Researcher: How does a binder cover exposed hydrophobic side chains when they lie among lysines and an arginine, whose charges need water or a polar partner? That is the problem at this helical site on a Brassicaceae protein containing the large ribosomal subunit protein bL12 C-terminal domain.

The target sequence is: MDLTELLRKKLGVTDMPVMAAMAFPGSGGGGSPGAAAAGKGEEKKKAEAKTAFDVMLQGFESASKIKVIKEVRTVTDLGLKEAKDLVEKAPTLLKKGVSKEEAEKIIEKLKAVGAKVDME

The starting minibinder, 72 residues long, is: SMSAEEALAEIKRILDRGFEEGQDEEAVIDRANNIMYKVMERDPNYDAIIERHVALLKDFAAKVAAKRAANN

Backbone model:
Amino acid sequence: MDLTELLRKKLGVTDMPVMAAMAFPGSGGGGSPGAAAAGKGEEKKKAEAKTAFDVMLQGFESASKIKVIKEVRTVTDLGLKEAKDLVEKAPTLLKKGVSKEEAEKIIEKLKAVGAKVDME
Amino acid sequence: SMSAEEALAEIKRILDRGFEEGQDEEAVIDRANNIMYKVMERDPNYDAIIERHVALLKDFAAKVAAKRAANN
């Protein structure tokens, strides 16, 4: 009576044949299962593991402009004149190559004062 | 030369006049922002004054929006 315990381990193996057949029937042609090298020209999978982000200032409410300038100073460590000039150039880059966590903190601070920001 | 309190008083006067005369909202706000920016250049302790400035501008914008809605 071999029943379910080997089946539990075999579920991974059983799924593999189905996954392979389902994954490539229309596109990859089951002709190239081992040649995964050339298909990655886009760096798409590495882009999902992206470790560096750019924070963009897209715009701001005019009533909040002065507060946005102040927050840009704190985020970028720019002088007052430099921060004003940067904000007036929107859409513009605020920070380049920061972590996702840092980018999210910057975005939250700036949105709280009336800026429109995102990360790319 | 102009103190932070004198600048806020001038800003409020500009906003009140702009509202009463129906001046262009963005032009009025831009003038007010330029005055406050000059205060910031001279006074490194501008955090509290900025909050009052922004509150004045938001009140002005709300009054303009309410007037526009009432004229629909």
């Amino acid at each position: 009576m071999d029943l379910t315990e080997l089946l539990r381990k075999k579920l991974g193996v059983t799924d593999m044949p189905v996954m392979a057949a389902m994954a490539f029937p229309g596109s990859g042609g089951g002709g190239s299962p081992g040649a995964a090298a050339a298909g990655k020209g886009e760096e798409k999978k590495k882009a999902e593991a992206k470790t560096a982000f750019d924070v963009m200032l897209q715009g701001f409410e005019s009533a909040s402009k002065i507060k946005v300038i102040k927050e840009v100073r704190t985020v970028t460590d720019l002088g007052l004149k430099e921060a004003k000039d940067l904000v007036e150039k929107a859409p513009t880059l605020l920070k380049k190559g920061v972590s996702k966590e840092e980018a999210e903190k910057i975005i939250e601070k700036l949105k709280a004062v009336g800026a429109k920001v995102d990360m790319e | 030369s102009m103190s932070a309190e004198e600048a806020l008083a001038e800003i409020k006067r500009i906003l009140d006049r702009g509202f009463e005369e129906g001046q262009d909202e963005e032009a009025v706000i831009d003038r007010a922002n330029n005055i406050m920016y000059k205060v910031m250049e001279r006074d490194p302790n501008y955090d509290a004054i900025i909050e009052r400035h922004v509150a004045l501008l938001k009140d002005f914008a709300a009054k303009v929006a309410a007037k526009r809605a009432a004229n629909n």

Modeller: Every structure and binding outcome here is a computed prediction, and none is measured. The starting binder uses helices 2 and 3, gathering M36, M40, I50 and H53 around target I66 and laying Y37 against target L80 and K84. Its D47 and E51 form salt bridges with target K70 and K67, respectively.

Researcher: What comes of swapping I to V at position 29, in helix 2, and I to F at position 50, in helix 3?

Modeller: Predicted binding is reduced. The shorter valine only grazes target S62, where isoleucine packs. F50 still meets target I66, K67 and K70, but the binder loses its E51 salt bridge and L57 contact, so the ring may shift helix 3.

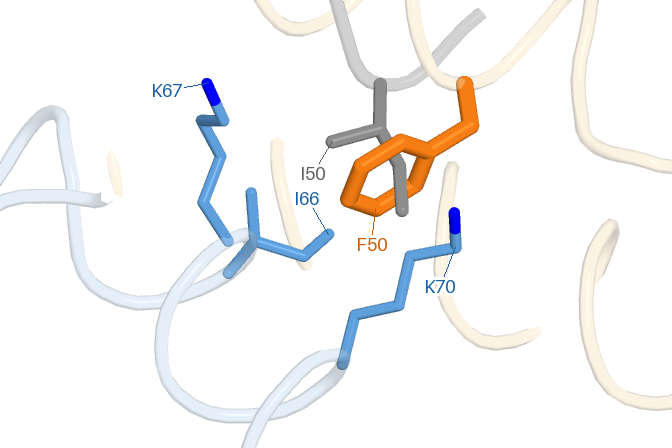
I to F at position 50 beside target I66, K67 and K70, with the old side chain gray, the new orange and target residues blue. Here and below, any dashes link polar atoms that lie close in one sampled model; a bond that most other predictions lack is treated as absent in the text.

Researcher: And I to S at position 29, M to Y at position 36 and Y to I at position 46?

Modeller: The calculation strongly disfavors this mutant. Y36 keeps contact with target I66, but S29 leaves target S62, and I46 gives up both the packing against target K70 and the hydrogen bond to target R73. Shortening side chains on both helices probably costs more than a new salt bridge from D30 to target K65 returns.

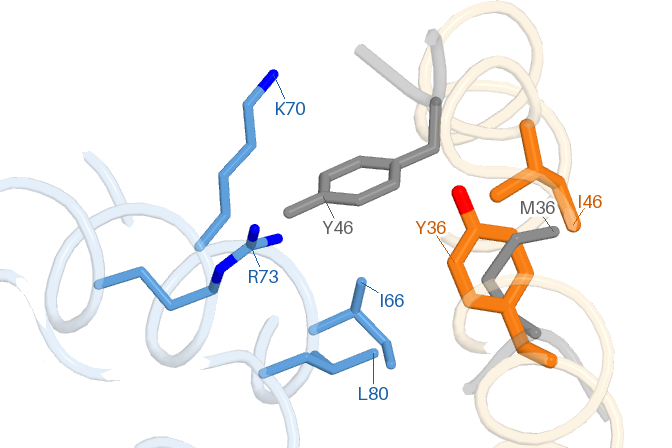
M to Y at position 36 and Y to I at position 46, with target I66, K70 and R73.

Researcher: Along helix 3, what about E to R at position 51, V to R at position 54 and K to R at position 58?

Modeller: These swaps reduce predicted binding. Position 51 loses its salt bridge to target K67, and R54, despite hydrogen bonding to target S64, puts positive charge beside that same lysine. Repulsion is a plausible cause. R58 hardly reaches the target.

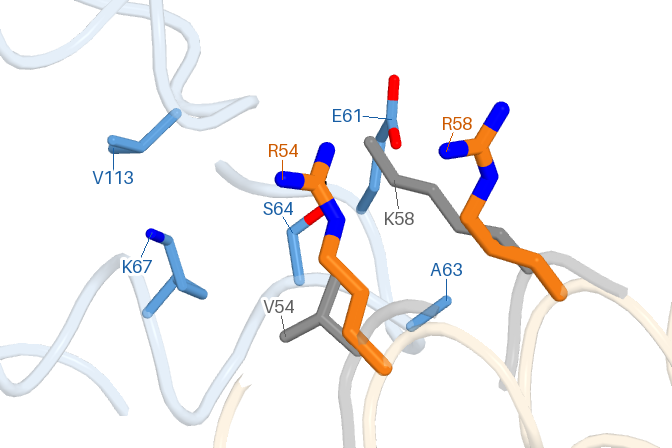
V to R at position 54 and K to R at position 58, near target A63, S64 and K67.

Researcher: How does N to Y at position 33 fare with E to G at position 51?

Modeller: The pair is disfavored by the calculation. Y33 lies against target K65, I66 and I69 but lacks asparagine's hydrogen bond to the target S62 backbone. Glycine removes the bridge to target K67 and may loosen helix 3. A new bridge from K58 to target E61 apparently does not compensate.

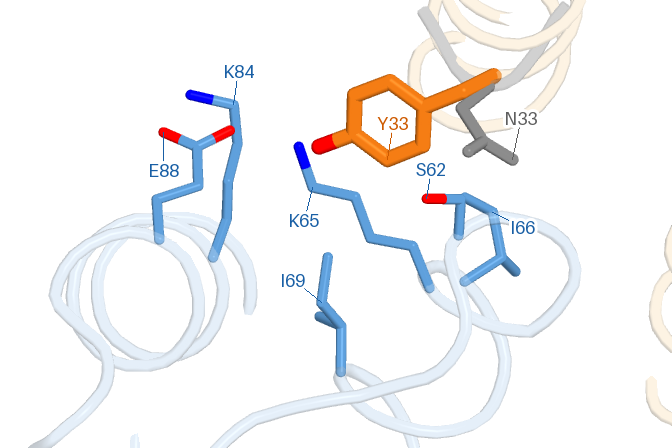
N to Y at position 33, with target S62, K65, I66 and I69.

Researcher: Suppose helix 2 takes N to K at position 33, Y to L at position 37 and E to P at position 41.

Modeller: Predicted binding is sharply reduced, and the binder cannot be placed reliably. The original residues touch target S62, I66, L80 and K84. Proline could distort the helix, and lysine could be repelled by this positive site, but the effects are inseparable.

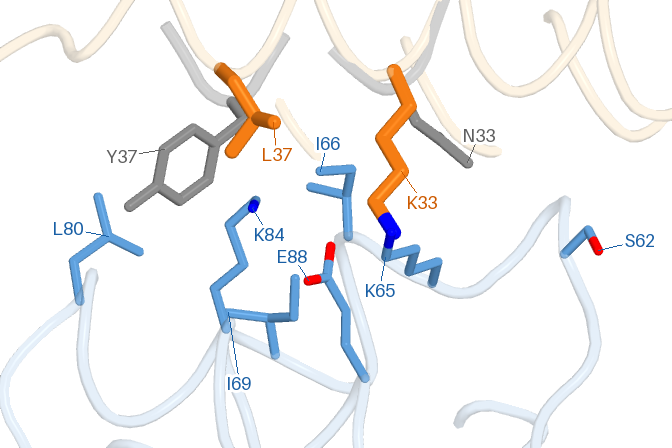
Y to L at position 37 and N to K at position 33, overlaid on the earlier pose near target S62, I66, L80 and K84.

Researcher: What of M to L at position 36, E to D at position 41 and Y to L at position 46?

Modeller: There is a large reduction in predicted binding. L36 and D41 retain their respective contacts with target I66 and L80, although Y37 slips off L80. L46 holds neither target K70 nor R73. Losing tyrosine's reach and hydroxyl again looks costly, though that swap is not isolated.

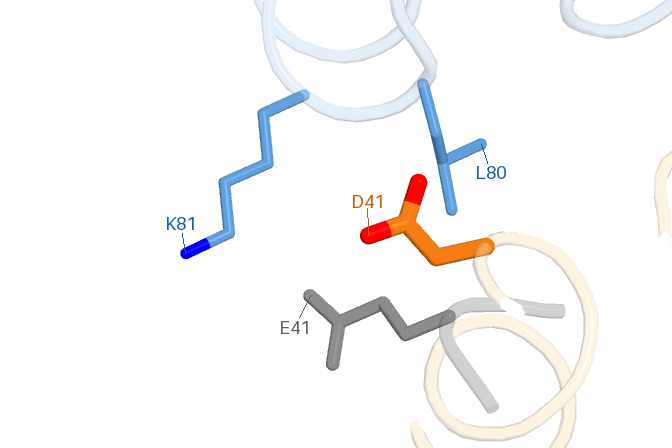
E to D at position 41, beside target L80 and K81.

Researcher: And D to N at position 30, in helix 2, with D to N at position 43, in a loop?

Modeller: Predicted binding is improved, and this mutant replaces the starting design as the running best. Neither position has a stable target contact before or after in this comparison. Two negative charges disappear with little change in shape, but the contacts do not explain the gain.

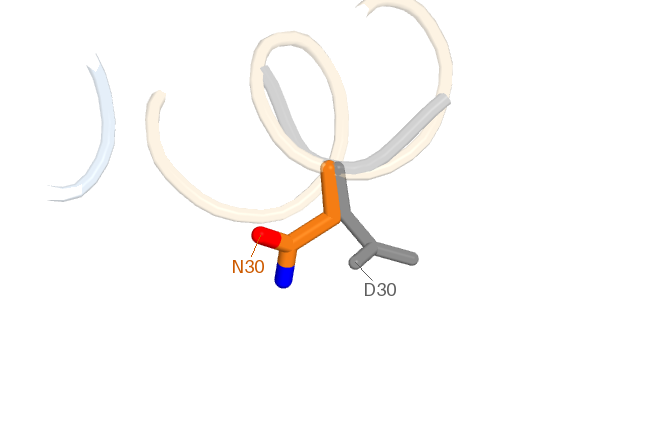
D to N at position 30, with no target residue near enough to draw.

Researcher: From there, what about Y to F at position 37 and K to R at position 63?

Modeller: Predicted binding is essentially unchanged, so neither swap is kept. Phenylalanine rests against target L80 and K84 as tyrosine does, suggesting that the hydroxyl is dispensable. Binder position 63, in helix 3, stays out of contact.

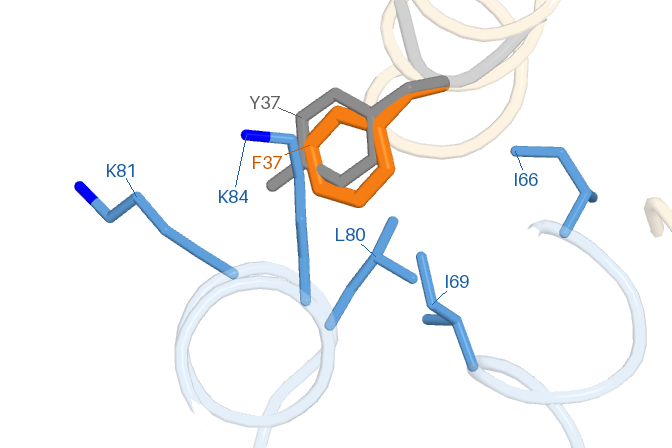
Y to F at position 37, with target L80 and K84.

Researcher: Take E to F at position 26, Y to H at position 37 and K to A at position 58.

Modeller: That combination is heavily disfavored by the calculation, leaving no trustworthy binding arrangement. Phenylalanine cannot reproduce the hydrogen bond from E26 to target S62, and the smaller, more polar histidine may suit target L80 poorly. K58 only brushes target S64 beforehand.

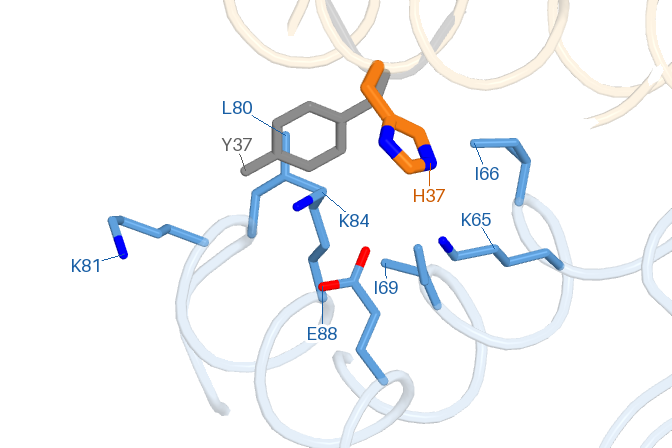
Y to H at position 37, superimposed on the earlier pose beside target L80 and K84.

Researcher: What happens with Y to A at position 37, M to Y at position 40 and D to E at position 47?

Modeller: Predicted binding is greatly reduced, and the new contacts are uncertain. Alanine removes the ring covering target L80, while tyrosine may crowd the space flexible M40 fills between target I66 and L80. Glutamate keeps the charge that pairs with target K70 but extends its reach.

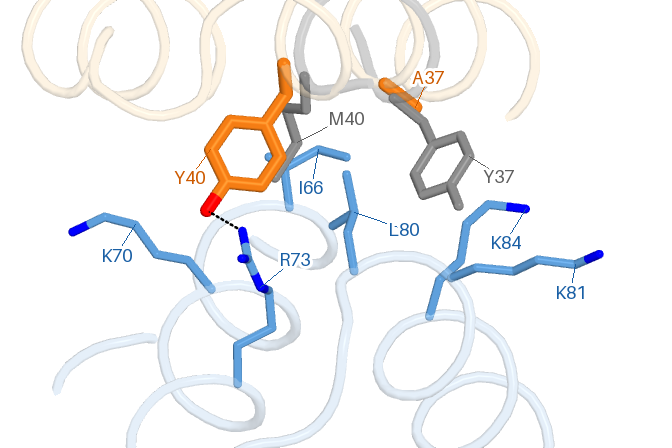
M to Y at position 40 and Y to A at position 37, with target I66, L80 and K84.

Researcher: In helix 3, how about L to M at position 56 and D to E at position 59?

Modeller: The calculation disfavors them. Neither position engages the target steadily in either form. I50 loses its packing against target K70, which hints at an indirect shift, but the cause is unclear.

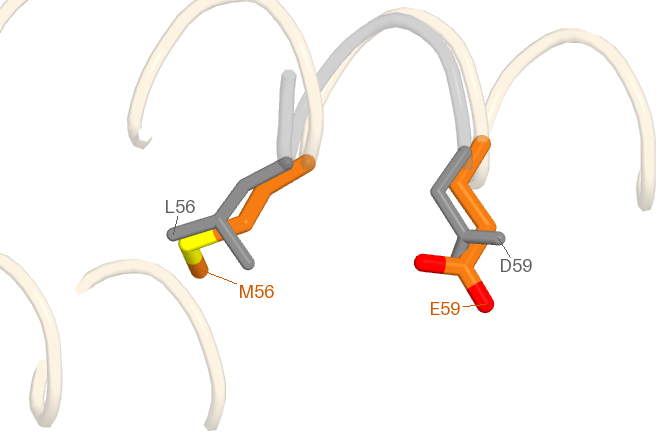
L to M at position 56 and D to E at position 59, with no target residue close enough to show.

Researcher: And E to H at position 41, L to R at position 57 and K to S at position 58?

Modeller: This mutant has much reduced predicted binding and no dependable placement. In the running best, E41 lies against target L80 and L57 against target A63. Arginine may be a poor partner for that alanine's methyl group, though the other swaps could contribute.

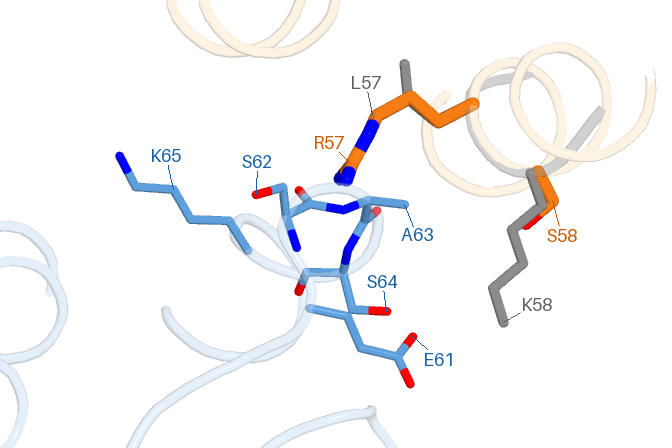
L to R at position 57 and K to S at position 58, laid onto the earlier pose near target A63 and S64.

Researcher: What about A to G at position 7, K to R at position 38 and A to M at position 61, one in each helix?

Modeller: The calculation favors this mutant, and all three swaps enter the running best. Methionine reaches target A63, where the short alanine makes no lasting contact, while positions 7 and 38 remain off the interface. The added nonpolar packing plausibly helps, even as I50 and E51 lose packing against target K67, but no swap can be credited alone.

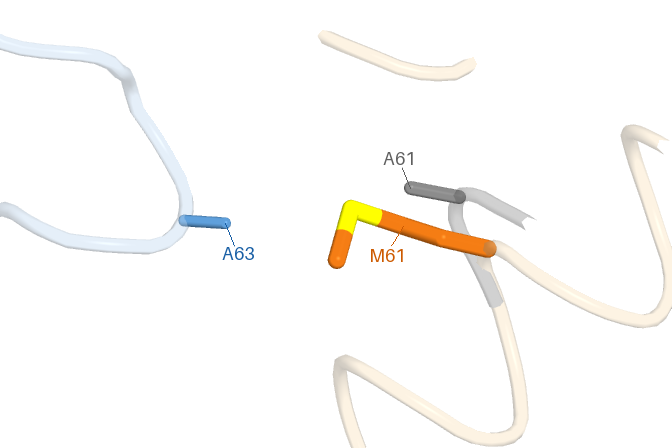
A to M at position 61, beside target A63.

Researcher: How do E to A at position 20, N to D at position 34 and Y to F at position 37 compare?

Modeller: They leave predicted binding about the same and are not carried forward. Positions 20 and 34, in helices 1 and 2, have no stable target partner. F37 keeps target L80 and K84 and adds K81, again suggesting that the ring is what counts.

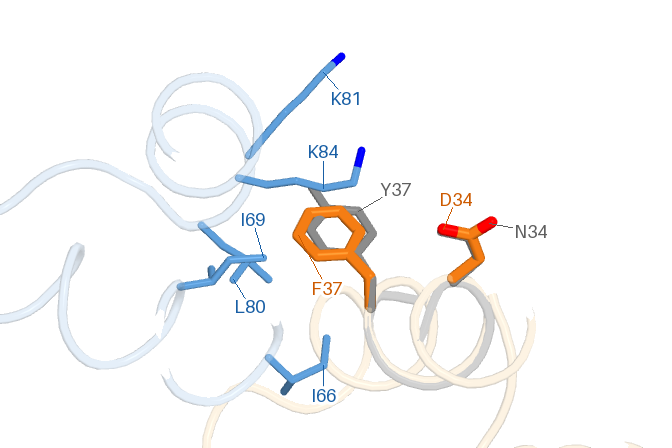
Y to F at position 37 and N to D at position 34, with target L80, K81 and K84.

Researcher: Consider I to V at position 29, Y to E at position 46 and I to R at position 50.

Modeller: Predicted binding is severely reduced, with no convincing docked structure. Arginine brings positive charge to where I50 packs against target I66 and K70, probably a poor match. Glutamate could in principle pair with target R73, the hydrogen bond partner of Y46, but nothing here shows that it does.

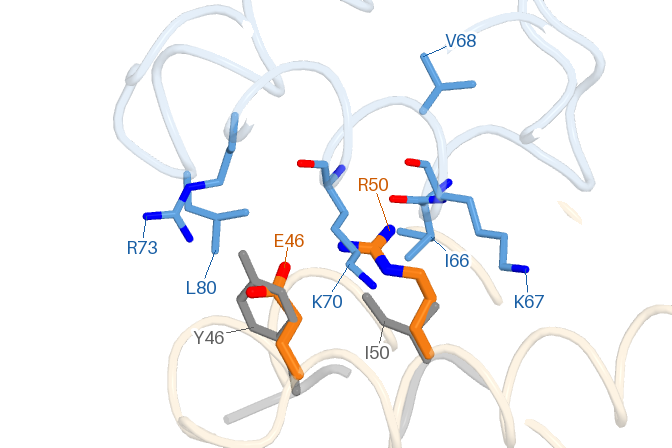
I to R at position 50 and Y to E at position 46, overlaid on the earlier pose near target I66, K70 and R73.

Researcher: And N to S at position 33 with L to N at position 57?

Modeller: Together they are strongly disfavored by the calculation. Serine loses the hydrogen bond to the target S62 backbone and scarcely reaches target I66. N57 still touches target A63 and adds a hydrogen bond to its backbone, but M61 loses that alanine. The losses seem to outweigh the new bond.

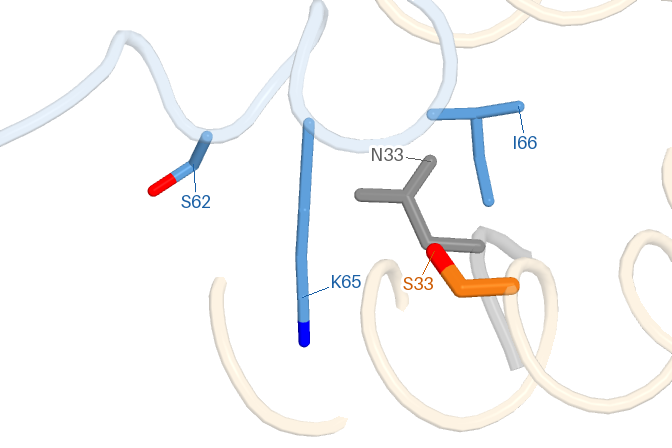
N to S at position 33, with target S62, K65 and I66.

Researcher: Which design is best overall?

Modeller: The one carrying A to G at position 7, D to N at positions 30 and 43, K to R at position 38 and A to M at position 61. Its predicted binding is improved over the start, and its interface is modelled with confidence. In this structure N30 also hydrogen bonds to target S62.

Its sequence is: SMSAEEGLAEIKRILDRGFEEGQDEEAVINRANNIMYRVMERNPNYDAIIERHVALLKDFMAKVAAKRAANN

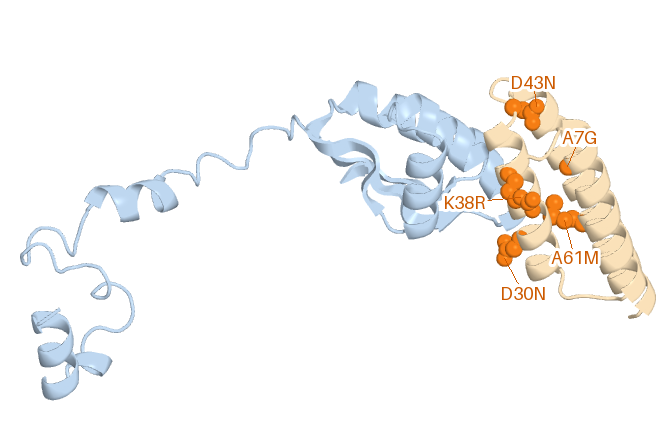
The whole final complex, with the target pale blue, the binder pale orange and side chains that differ from the start as orange spheres.

Researcher: So what does this target want from a binder?

Modeller: The predictions favor a largely nonpolar center: binder M36, M40 and I50 around target I66, tyrosine or phenylalanine at position 37 against target L80 and K84, and L57 and M61 over target A63. At the rim, they favor keeping E26, I29 and N33 at target S62, Y46 hydrogen bonded to target R73, and acidic residues at positions 47 and 51 facing target K70 and K67.

They disfavor mutants that add positive charge at positions 33, 50, 51, 54 or 57, shorten I29 or N33, replace Y37 or Y46 with nonaromatic residues, put bulky rings at positions 33, 40 or 50, or place proline in helix 2. Because every mutant combines swaps, each of these preferences remains an inference.